Designing a minibinder against a streptococcal 8-oxo-dGTP diphosphatase

A phenylalanine sits on a strand of the 8-oxo-dGTP diphosphatase from Streptococcus, offering a flat, greasy ring in a site otherwise rich in charged side chains. This enzyme was the target for an 85-residue minibinder with two helices. All structures here were predicted, and each verdict on binding came from scoring their interfaces, not from measurement.

Target sequence: MDFRTKVDQNSFGVRATALIIRDNHIFLGKHEDGFHTIGGAIEVGETSSQAALREMQEEIGITGEIVDLAFVVENQFTADSLKFHNIEFYYIIKPLEEPPTKMVEGKESYPCEWLPLDELDNFDIKPAFLKKALINWDGQLKHIVNKDGED

Starting binder: SIPDSELSPEERAERQRREEERRAKVAVLLAKVDTLQAQLADVQEEARAEGIPGGSPAQRARMRALQEGIGEALKEIYRAYRSQQ

The predicted pose of the binder on its target:
């Protein structure tokens, strides 16, 4: 059971992301609208690192080793009439097995690719703030606030 | 994400069709959330009226199933919009 709840038009959730990194490359799912991370909702009773590893197992079928917590993100955006409000944890994870060529999310399957970290600017990566956060990451935990229409 | 002004008429029509499909799917999911939340409220009121702390075992199982259904529908709505950020 996850934490996602709705109060009026606000959808609140907590999420954990696996930033799967090996040999200066990051492993991402290729969707029609760009590249997306491996990850998902944190369940009741999980830590965020447990959720990141569980989602990695569920979506790409492999185990990994937590290397670091890179980002904690307060992520707010509006889509149609809904206001999404997420707290998101982004873990650097070393894969302990060779990842597959496809990932599974719900009932959907997407191809996966390794992208070079020093060429990320050439790719459309979702969420949009993540590309710059990865490019500029100095190895220290960063708190990111992402809000629609705020400077 | 490419602005509408840079798309051909066919590309704009396809984008609009995908957005309409997403909105229709989300509307169905929101209606499901409303229905399940109403059903959850009904079970909670039954348990309160019967004076059983936290509900009977059957009522607790029903409440858990409803909460799980609500959570799954909300996750599907989020996934439909994740590219909006």
């Amino acid at each position: 059971m996850d934490f996602r709840t709705k109060v009026d038009q606000n959808s609140f959730g907590v999420r954990a992301t696996a930033l799967i990194i090996r040999d200066n490359h990051i492993f991402l799912g290729k969707h029609e609208d760009g590249f997306h991370t491996i990850g998902g909702a944190i369940e009741v009773g999980e830590t965020s690192s447990q959720a990141a590893l569980r989602e990695m197992q569920e979506e790409i079928g492999i185990t990994g080793e937590i290397v670091d917590l890179a980002f904690v993100v307060e992520n707010q955006f509006t889509a149609d009439s809904l206001k999404f409000h997420n707290i998101e944890f982004y873990y650097i994870i070393k894969p302990l097995e060779e990842p597959p060529t496809k990932m599974v999310e719900g009932k959907e399957s997407y191809p996966c690719e390794w992208l070079p970290l020093d060429e990320l600017d050439n790719f459309d990566i979702k969420p949009a703030f993540l590309k710059k956060a990865l490019i500029n990451w100095d190895g220290q935990l960063k708190h990111i606030v992402n809000k629609d229409g705020e400077d | 994400s490419i602005p509408d002004s840079e798309l051909s008429p066919e590309e704009r029509a396809e984008r609009q069709r995908r957005e309409e499909e997403r909105r229709a799917k989300v509307a169905v999911l929101l209606a499901k959330v409303d229905t399940l939340q109403a059903q959850l409220a009904d079970v909670q009121e039954e348990a309160r009226a019967e004076g059983i702390p936290g509900g009977s075992p059957a009522q607790r199982a029903r409440m858990r199933a409803l909460q799980e259904g609500i959570g799954e529908a909300l996750k599907e709505i989020y996934r439909a919009y994740r590219s909006q950020q």

At the start, the binder's second helix ran from the target's N-terminus to that phenylalanine, F77, and nearby F84. Its first helix reached target K6 and D80. Each round mutated the reference, meaning the best design so far, and was compared with it.

1. L30A, L74S and R82Q together were predicted to bind far worse. Binder L30 had rested against target K6, L74 against target R4, T5 and K6, and R82 had formed a salt bridge with target E105. The variant could not be placed reliably. Shrinking both leucines and removing a charge plausibly cost it several footholds, though their shares could not be separated.

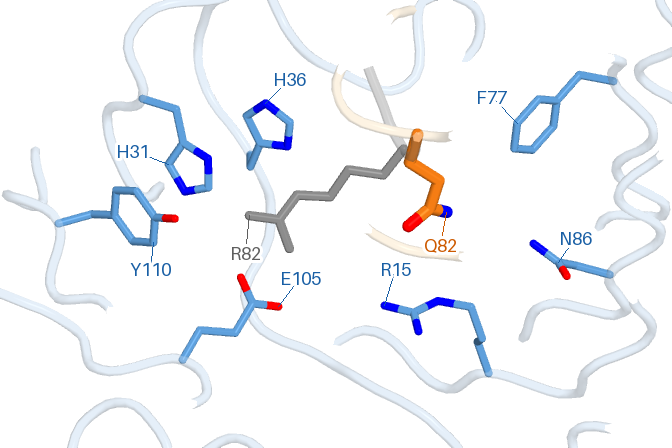
R82Q laid onto the earlier pose near target H31, H36 and E105, with the old side chain gray, the new one orange and target residues blue. Here and below, any dashes link polar atoms that lie close in one sampled model; the text follows the consensus of the predictions, so the two can differ.

2. The pair E68N and Y78T was inferior by the score. Binder E68 had only grazed target M1, but Y78 had lain against target R4, R15, F77 and F84 and hydrogen-bonded to R15. Threonine lacks that reach, making the lost ring the likelier cause, although no dependable pose emerged to show it.

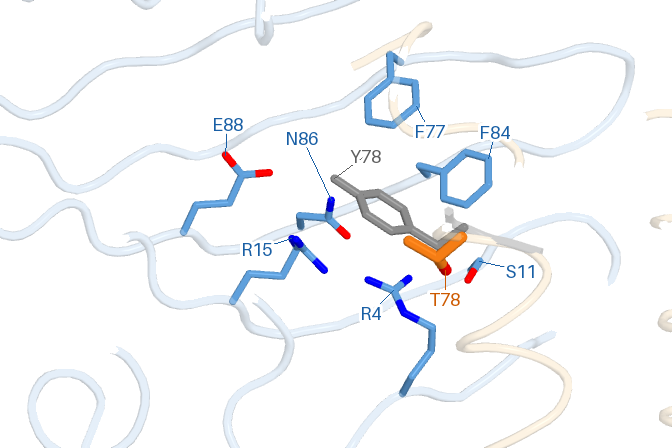
Y78T beside target R4, R15, F77 and F84.

3. With Q67L, R79H and R82I, predicted binding was much worse. Binder Q67 had touched target M1, while R79 brushed target E105 and R82 paired with it. Removing both arginines near that acid may have mattered, but the variant's position was too uncertain to say.

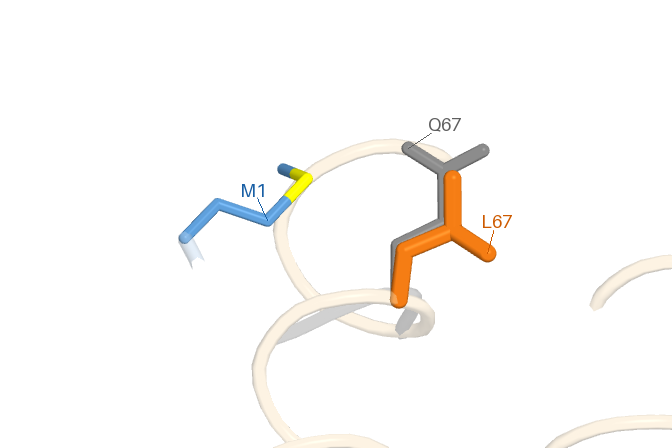
Q67L laid onto the earlier pose, next to target M1.

4. Q84F, near the binder's C-terminus, was superior by the score and became the reference. The glutamine had hardly reached target F77 and A79, whereas the phenylalanine packed against both. Backbone hydrogen bonds also appeared from binder S83 to target K126 and from binder Q85 to target A128. The ring probably suited this nonpolar patch and helped seat the end of the chain.

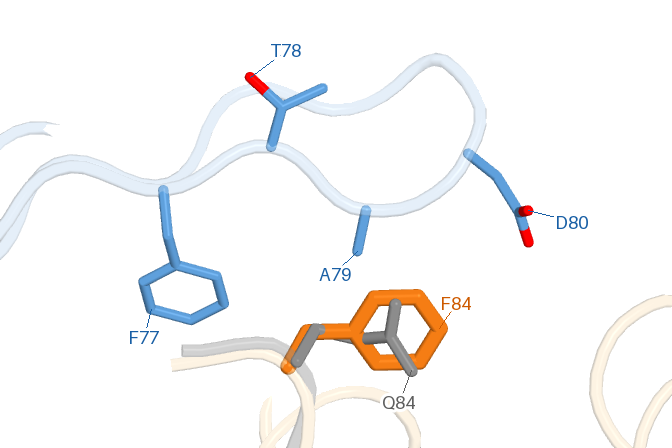
Q84F with target F77, T78, A79 and D80.

5. S1A left predicted binding about the same, and was not kept. Neither serine nor alanine at the tip of the binder's opening loop held a lasting contact with the target.

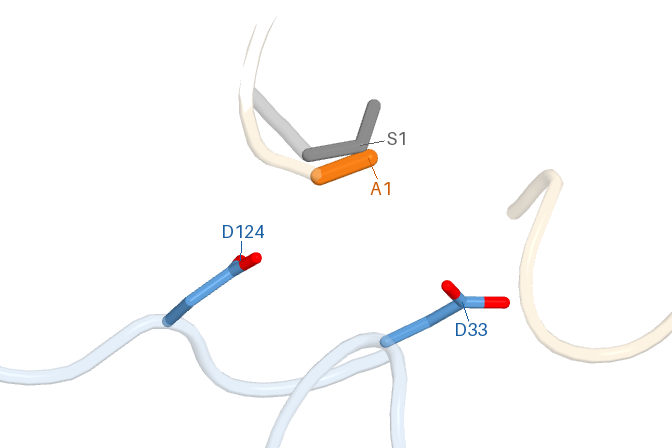
S1A with target D33 and D124.

6. Combining Y78N with R79K gave a design far inferior by the score, with no trustworthy pose. Lysine preserved the charge of binder R79, which had little contact with target E105 anyway. Asparagine, however, gave up the ring that met target R15, F77 and F84. As in round 2, a small polar residue seemed a poor substitute for Y78, though neither round changed it alone.

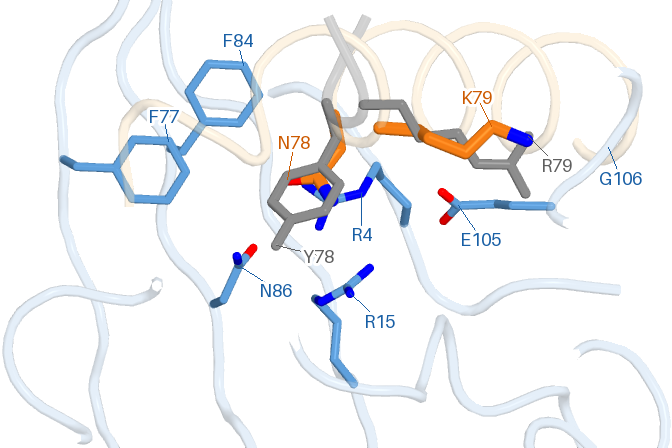
Y78N and R79K near target R15, F77, F84 and E105.

7. G71N and I77V were predicted to bind better, and both were carried forward. Binder N71 lightly touched target M1 through R4, where glycine had skimmed D2 and R4. Binder V77 settled onto target F84, which the larger isoleucine had only brushed. Elsewhere, binder V33 and D34 engaged target K6, by packing and a salt bridge respectively, and Q67 met target F3, while Y78 drew away from target R4 and F77. This suggested a small shift in seating that could not be credited to either mutation alone.

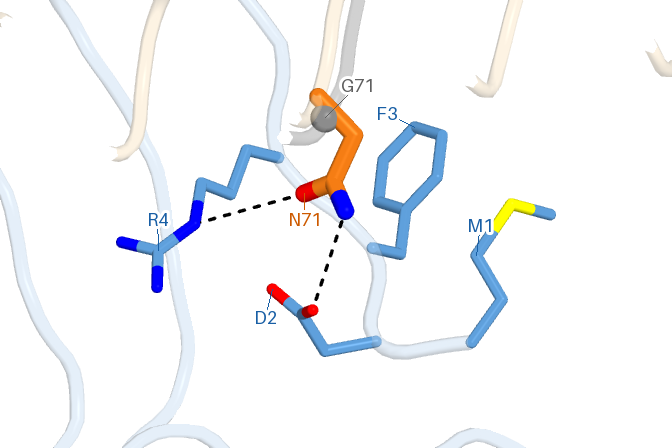
G71N alongside target M1, D2, F3 and R4.

8. The trio D34S, E68K and R82H was far inferior by the score. It removed the salt bridges from binder D34 to target K6 and from R82 to target E105, and reversed a charge resting on target M1. R82 had also leaned on target H31 and H36. Losing charge pairs on both helices might explain why no convincing pose was found.

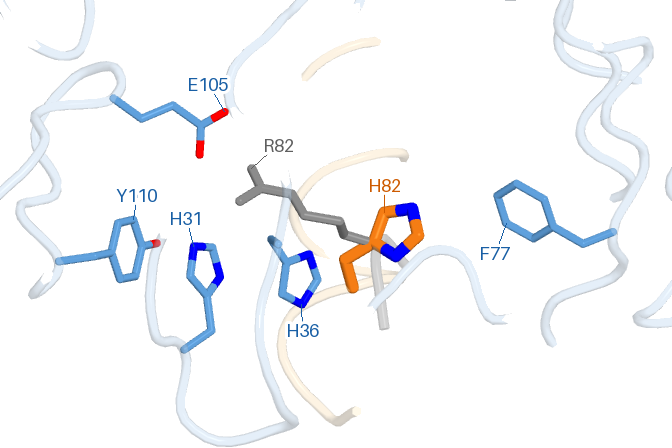
R82H laid onto the earlier pose among target H31, H36 and E105.

9. V33E, in the first helix, was predicted to bind far worse. The valine had packed on target K6, and the glutamate formed a salt bridge with it instead. But binder D34 lost its own bridge to that lysine, Q37 lost a hydrogen bond to its backbone, and Q67 left target F3. The new acid apparently competed with an existing arrangement, so an attractive charge pair came at a net cost.

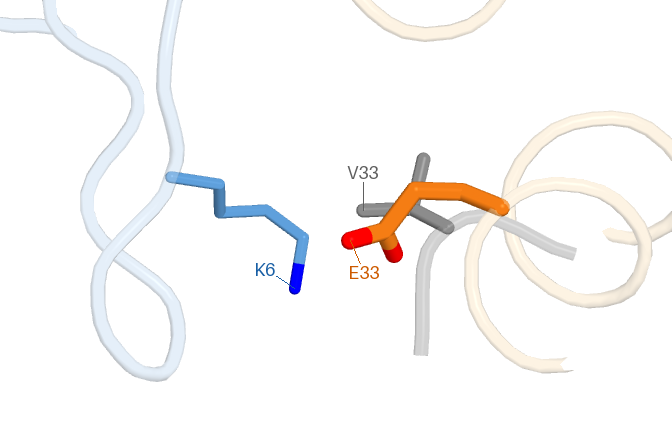
V33E next to target K6.

10. R22E with Q67H proved much inferior by the score. Binder Q67 had packed on target F3 and hydrogen-bonded to the backbone of R4, but histidine merely grazed target M1. Binder E22 lost the arginine's faint contact with target D80, and V77 came off target F84. A new salt bridge from binder R18 to target E32 did not compensate. Glutamine's flexible amide may have suited the target backbone better than a rigid ring.

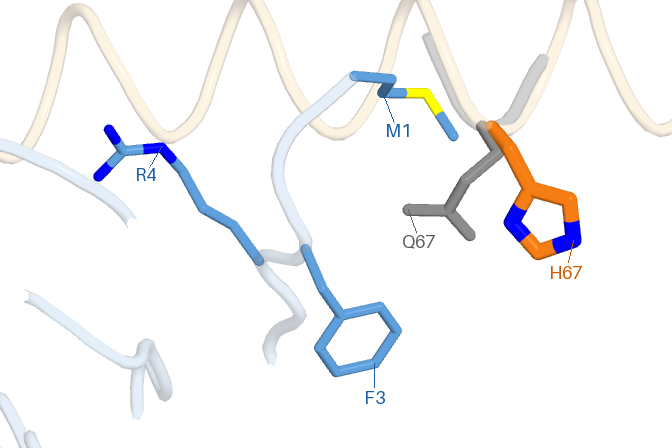
Q67H near target M1, F3 and R4.

11. S5D and K75R improved predicted binding and entered the reference. Binder position 5 had no stable contact either way. Binder K75 had packed on target R4, and arginine kept that contact while adding a salt bridge to target D2, despite the like charge on R4. Binder Q67 also regained target M1. The arginine's broad, charged tip was the likelier contributor, although it was not tested alone.

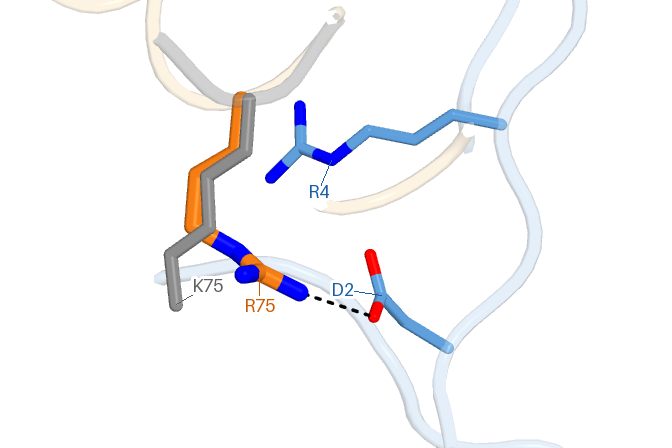
K75R with target D2 and R4.

12. E6Q, R18K and R60Q were jointly superior by the score, so all were kept. Binder positions 6 and 60 had no persistent target contact before or after, and K18 only just reached target E32. Farther along, binder R79 packed against target E105 and S83 hydrogen-bonded to target D33. The mutated residues' own contacts did not explain the gain.

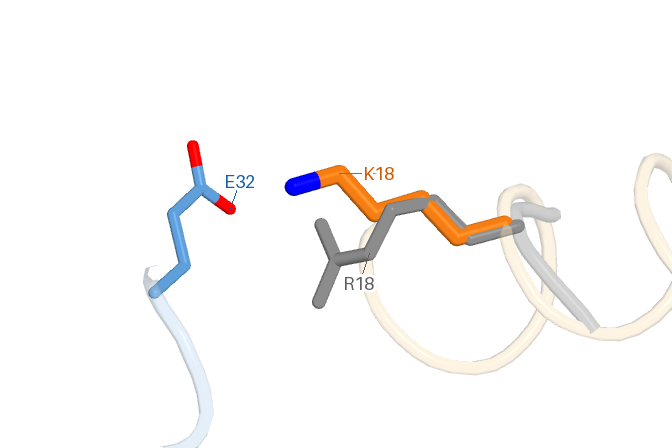
R18K near target E32.

13. The charge reversal R75E was predicted to bind worse. Binder E75 traded the salt bridge to target D2 for bridges to target R4 and R15, seemingly a good match. Yet binder V33 and D34 let go of target K6, and Q37 lost a hydrogen bond to target T5. Satisfying the arginines may have pulled the binder away from its first-helix contacts.

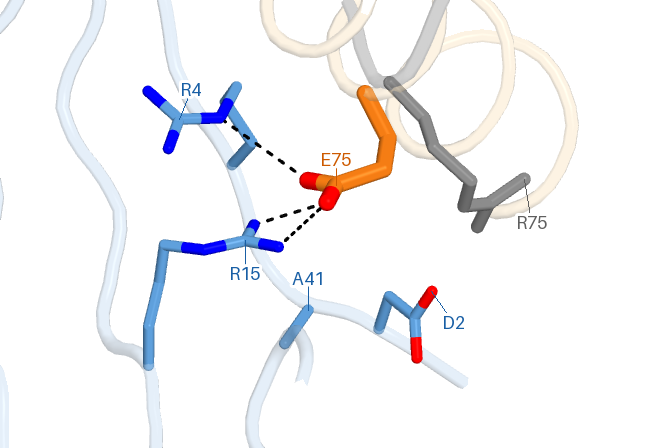
R75E among target D2, R4 and R15.

14. N71R, R75Y and F84W made a design far inferior by the score. By now binder N71 was hydrogen-bonding to the backbone of both target D2 and R4, and arginine kept only the D2 bond. Binder Y75 gave up the salt bridge to target D2 for glancing contacts, while W84 still covered target F77 and A79. The first helix lost packing on target K6 and D80. The changes at 71 and 75 looked the more disruptive.

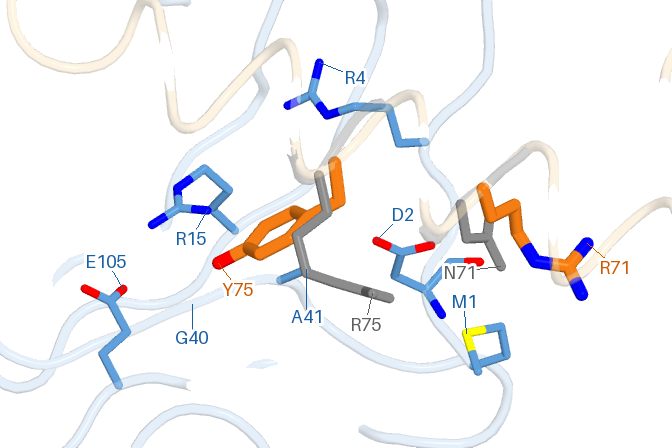
N71R and R75Y around target M1, D2, R4 and R15.

15. Predicted binding was worse with R82K and S83A. Binder K82 retained the packing on target H36 and the bridge to E105, but A83 had no hydroxyl for the hydrogen bond to target D33. Binder R79 also slipped off target E105, and binder F84 off target F77. Even these mild substitutions appeared to loosen the end of the helix.

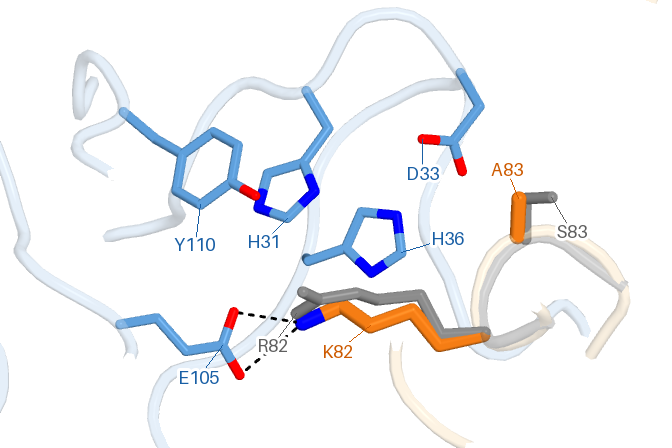
R82K and S83A near target D33, H36 and E105.

16. E68R, L74Q and Y81S were predicted to bind much worse and yielded no reliable pose. Binder Y81 had covered target A79, D80, L82 and F84 and hydrogen-bonded to D80, a span beyond serine. Binder L74, against target R4 through K6, turned polar, and the charge beside target M1 flipped. Lost nonpolar packing was a plausible cause.

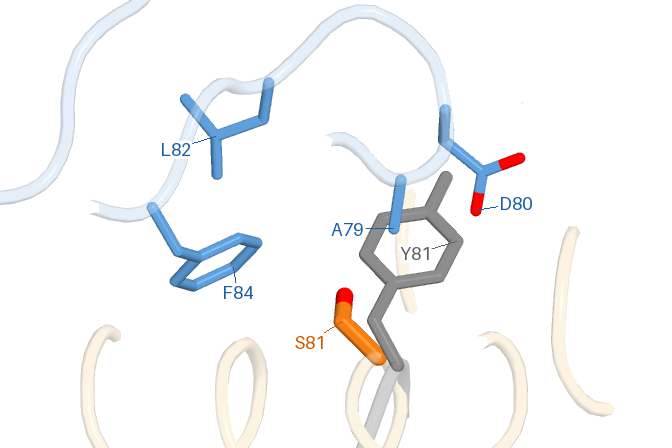
Y81S beside target A79, D80, L82 and F84.

17. On its own, I70F was far inferior by the score. The isoleucine had scarcely touched target R4, and the phenylalanine packed on target T5. However, binder Q37 lost its hydrogen bond to that threonine, and V33 and D34 lost target K6. The ring probably crowded the spot where the first helix met this strand.

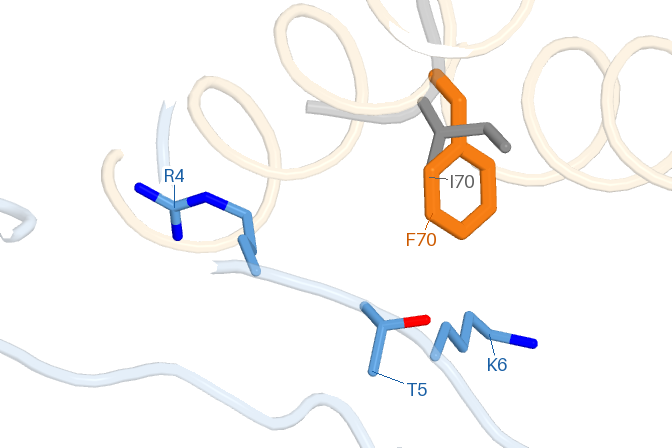
I70F against target R4, T5 and K6.

18. R79K, F84Y and Q85H were about level by the score, leaving the reference unchanged. Binder Y84 packed on target F77 and A79 as phenylalanine had. Binder K79 lost target E105, and H85 kept target F77 but lost N75, P127 and A128. Those contacts may have been dispensable, or their loss offset within the trio.

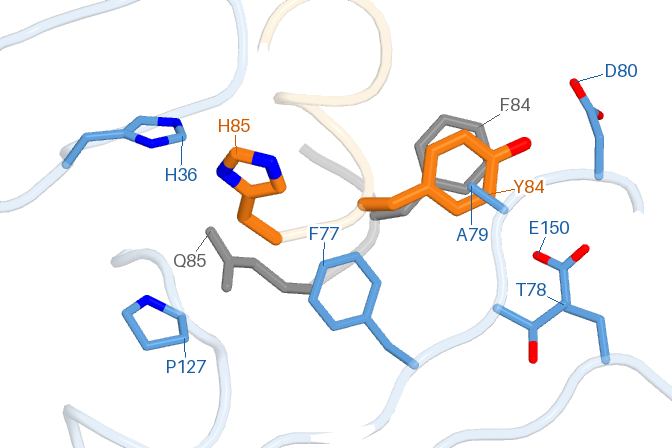
Q85H and F84Y near target F77, A79 and P127.

The best design overall came from round 12 and carried S5D, E6Q, R18K, R60Q, G71N, K75R, I77V and Q84F. It was predicted to bind far better than the start, with a confidently modelled interface.

Final binder: SIPDDQLSPEERAERQRKEEERRAKVAVLLAKVDTLQAQLADVQEEARAEGIPGGSPAQQARMRALQEGINEALREVYRAYRSFQ

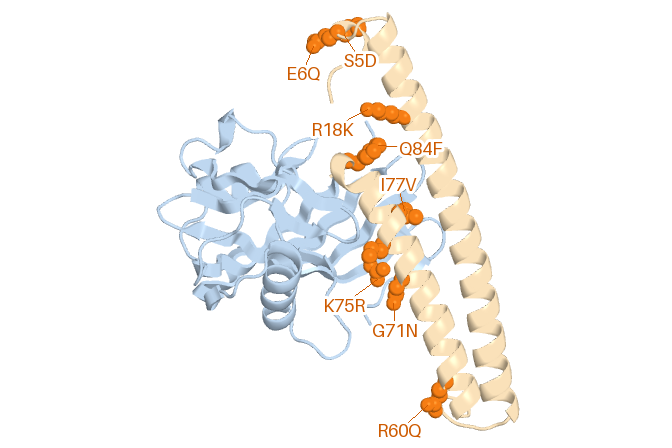
The final complex, with the target pale blue, the binder pale orange and side chains that differ from the start as orange spheres.

The predictions favored aromatic rings around target F77, A79 and F84: tyrosines at binder 78 and 81, and phenylalanine or perhaps tyrosine at 84, with valine at 77. Along the target's N-terminus, they favored amides at binder 67 and 71 for backbone hydrogen bonds, leucine at 74 and arginine at 75 facing target D2. Target K6 was best held by binder L30, V33, D34 and Q37, while binder R82 and S83 suited target E105 and D33. Several of these preferences rested on grouped mutations.

The clearest things to avoid were an acid at binder 33 or 75 and a bulky ring at 70. Each added a contact but disturbed the hold on target K6, and each was predicted to bind worse. Designs that shrank the tyrosines or made L74 polar also fared poorly.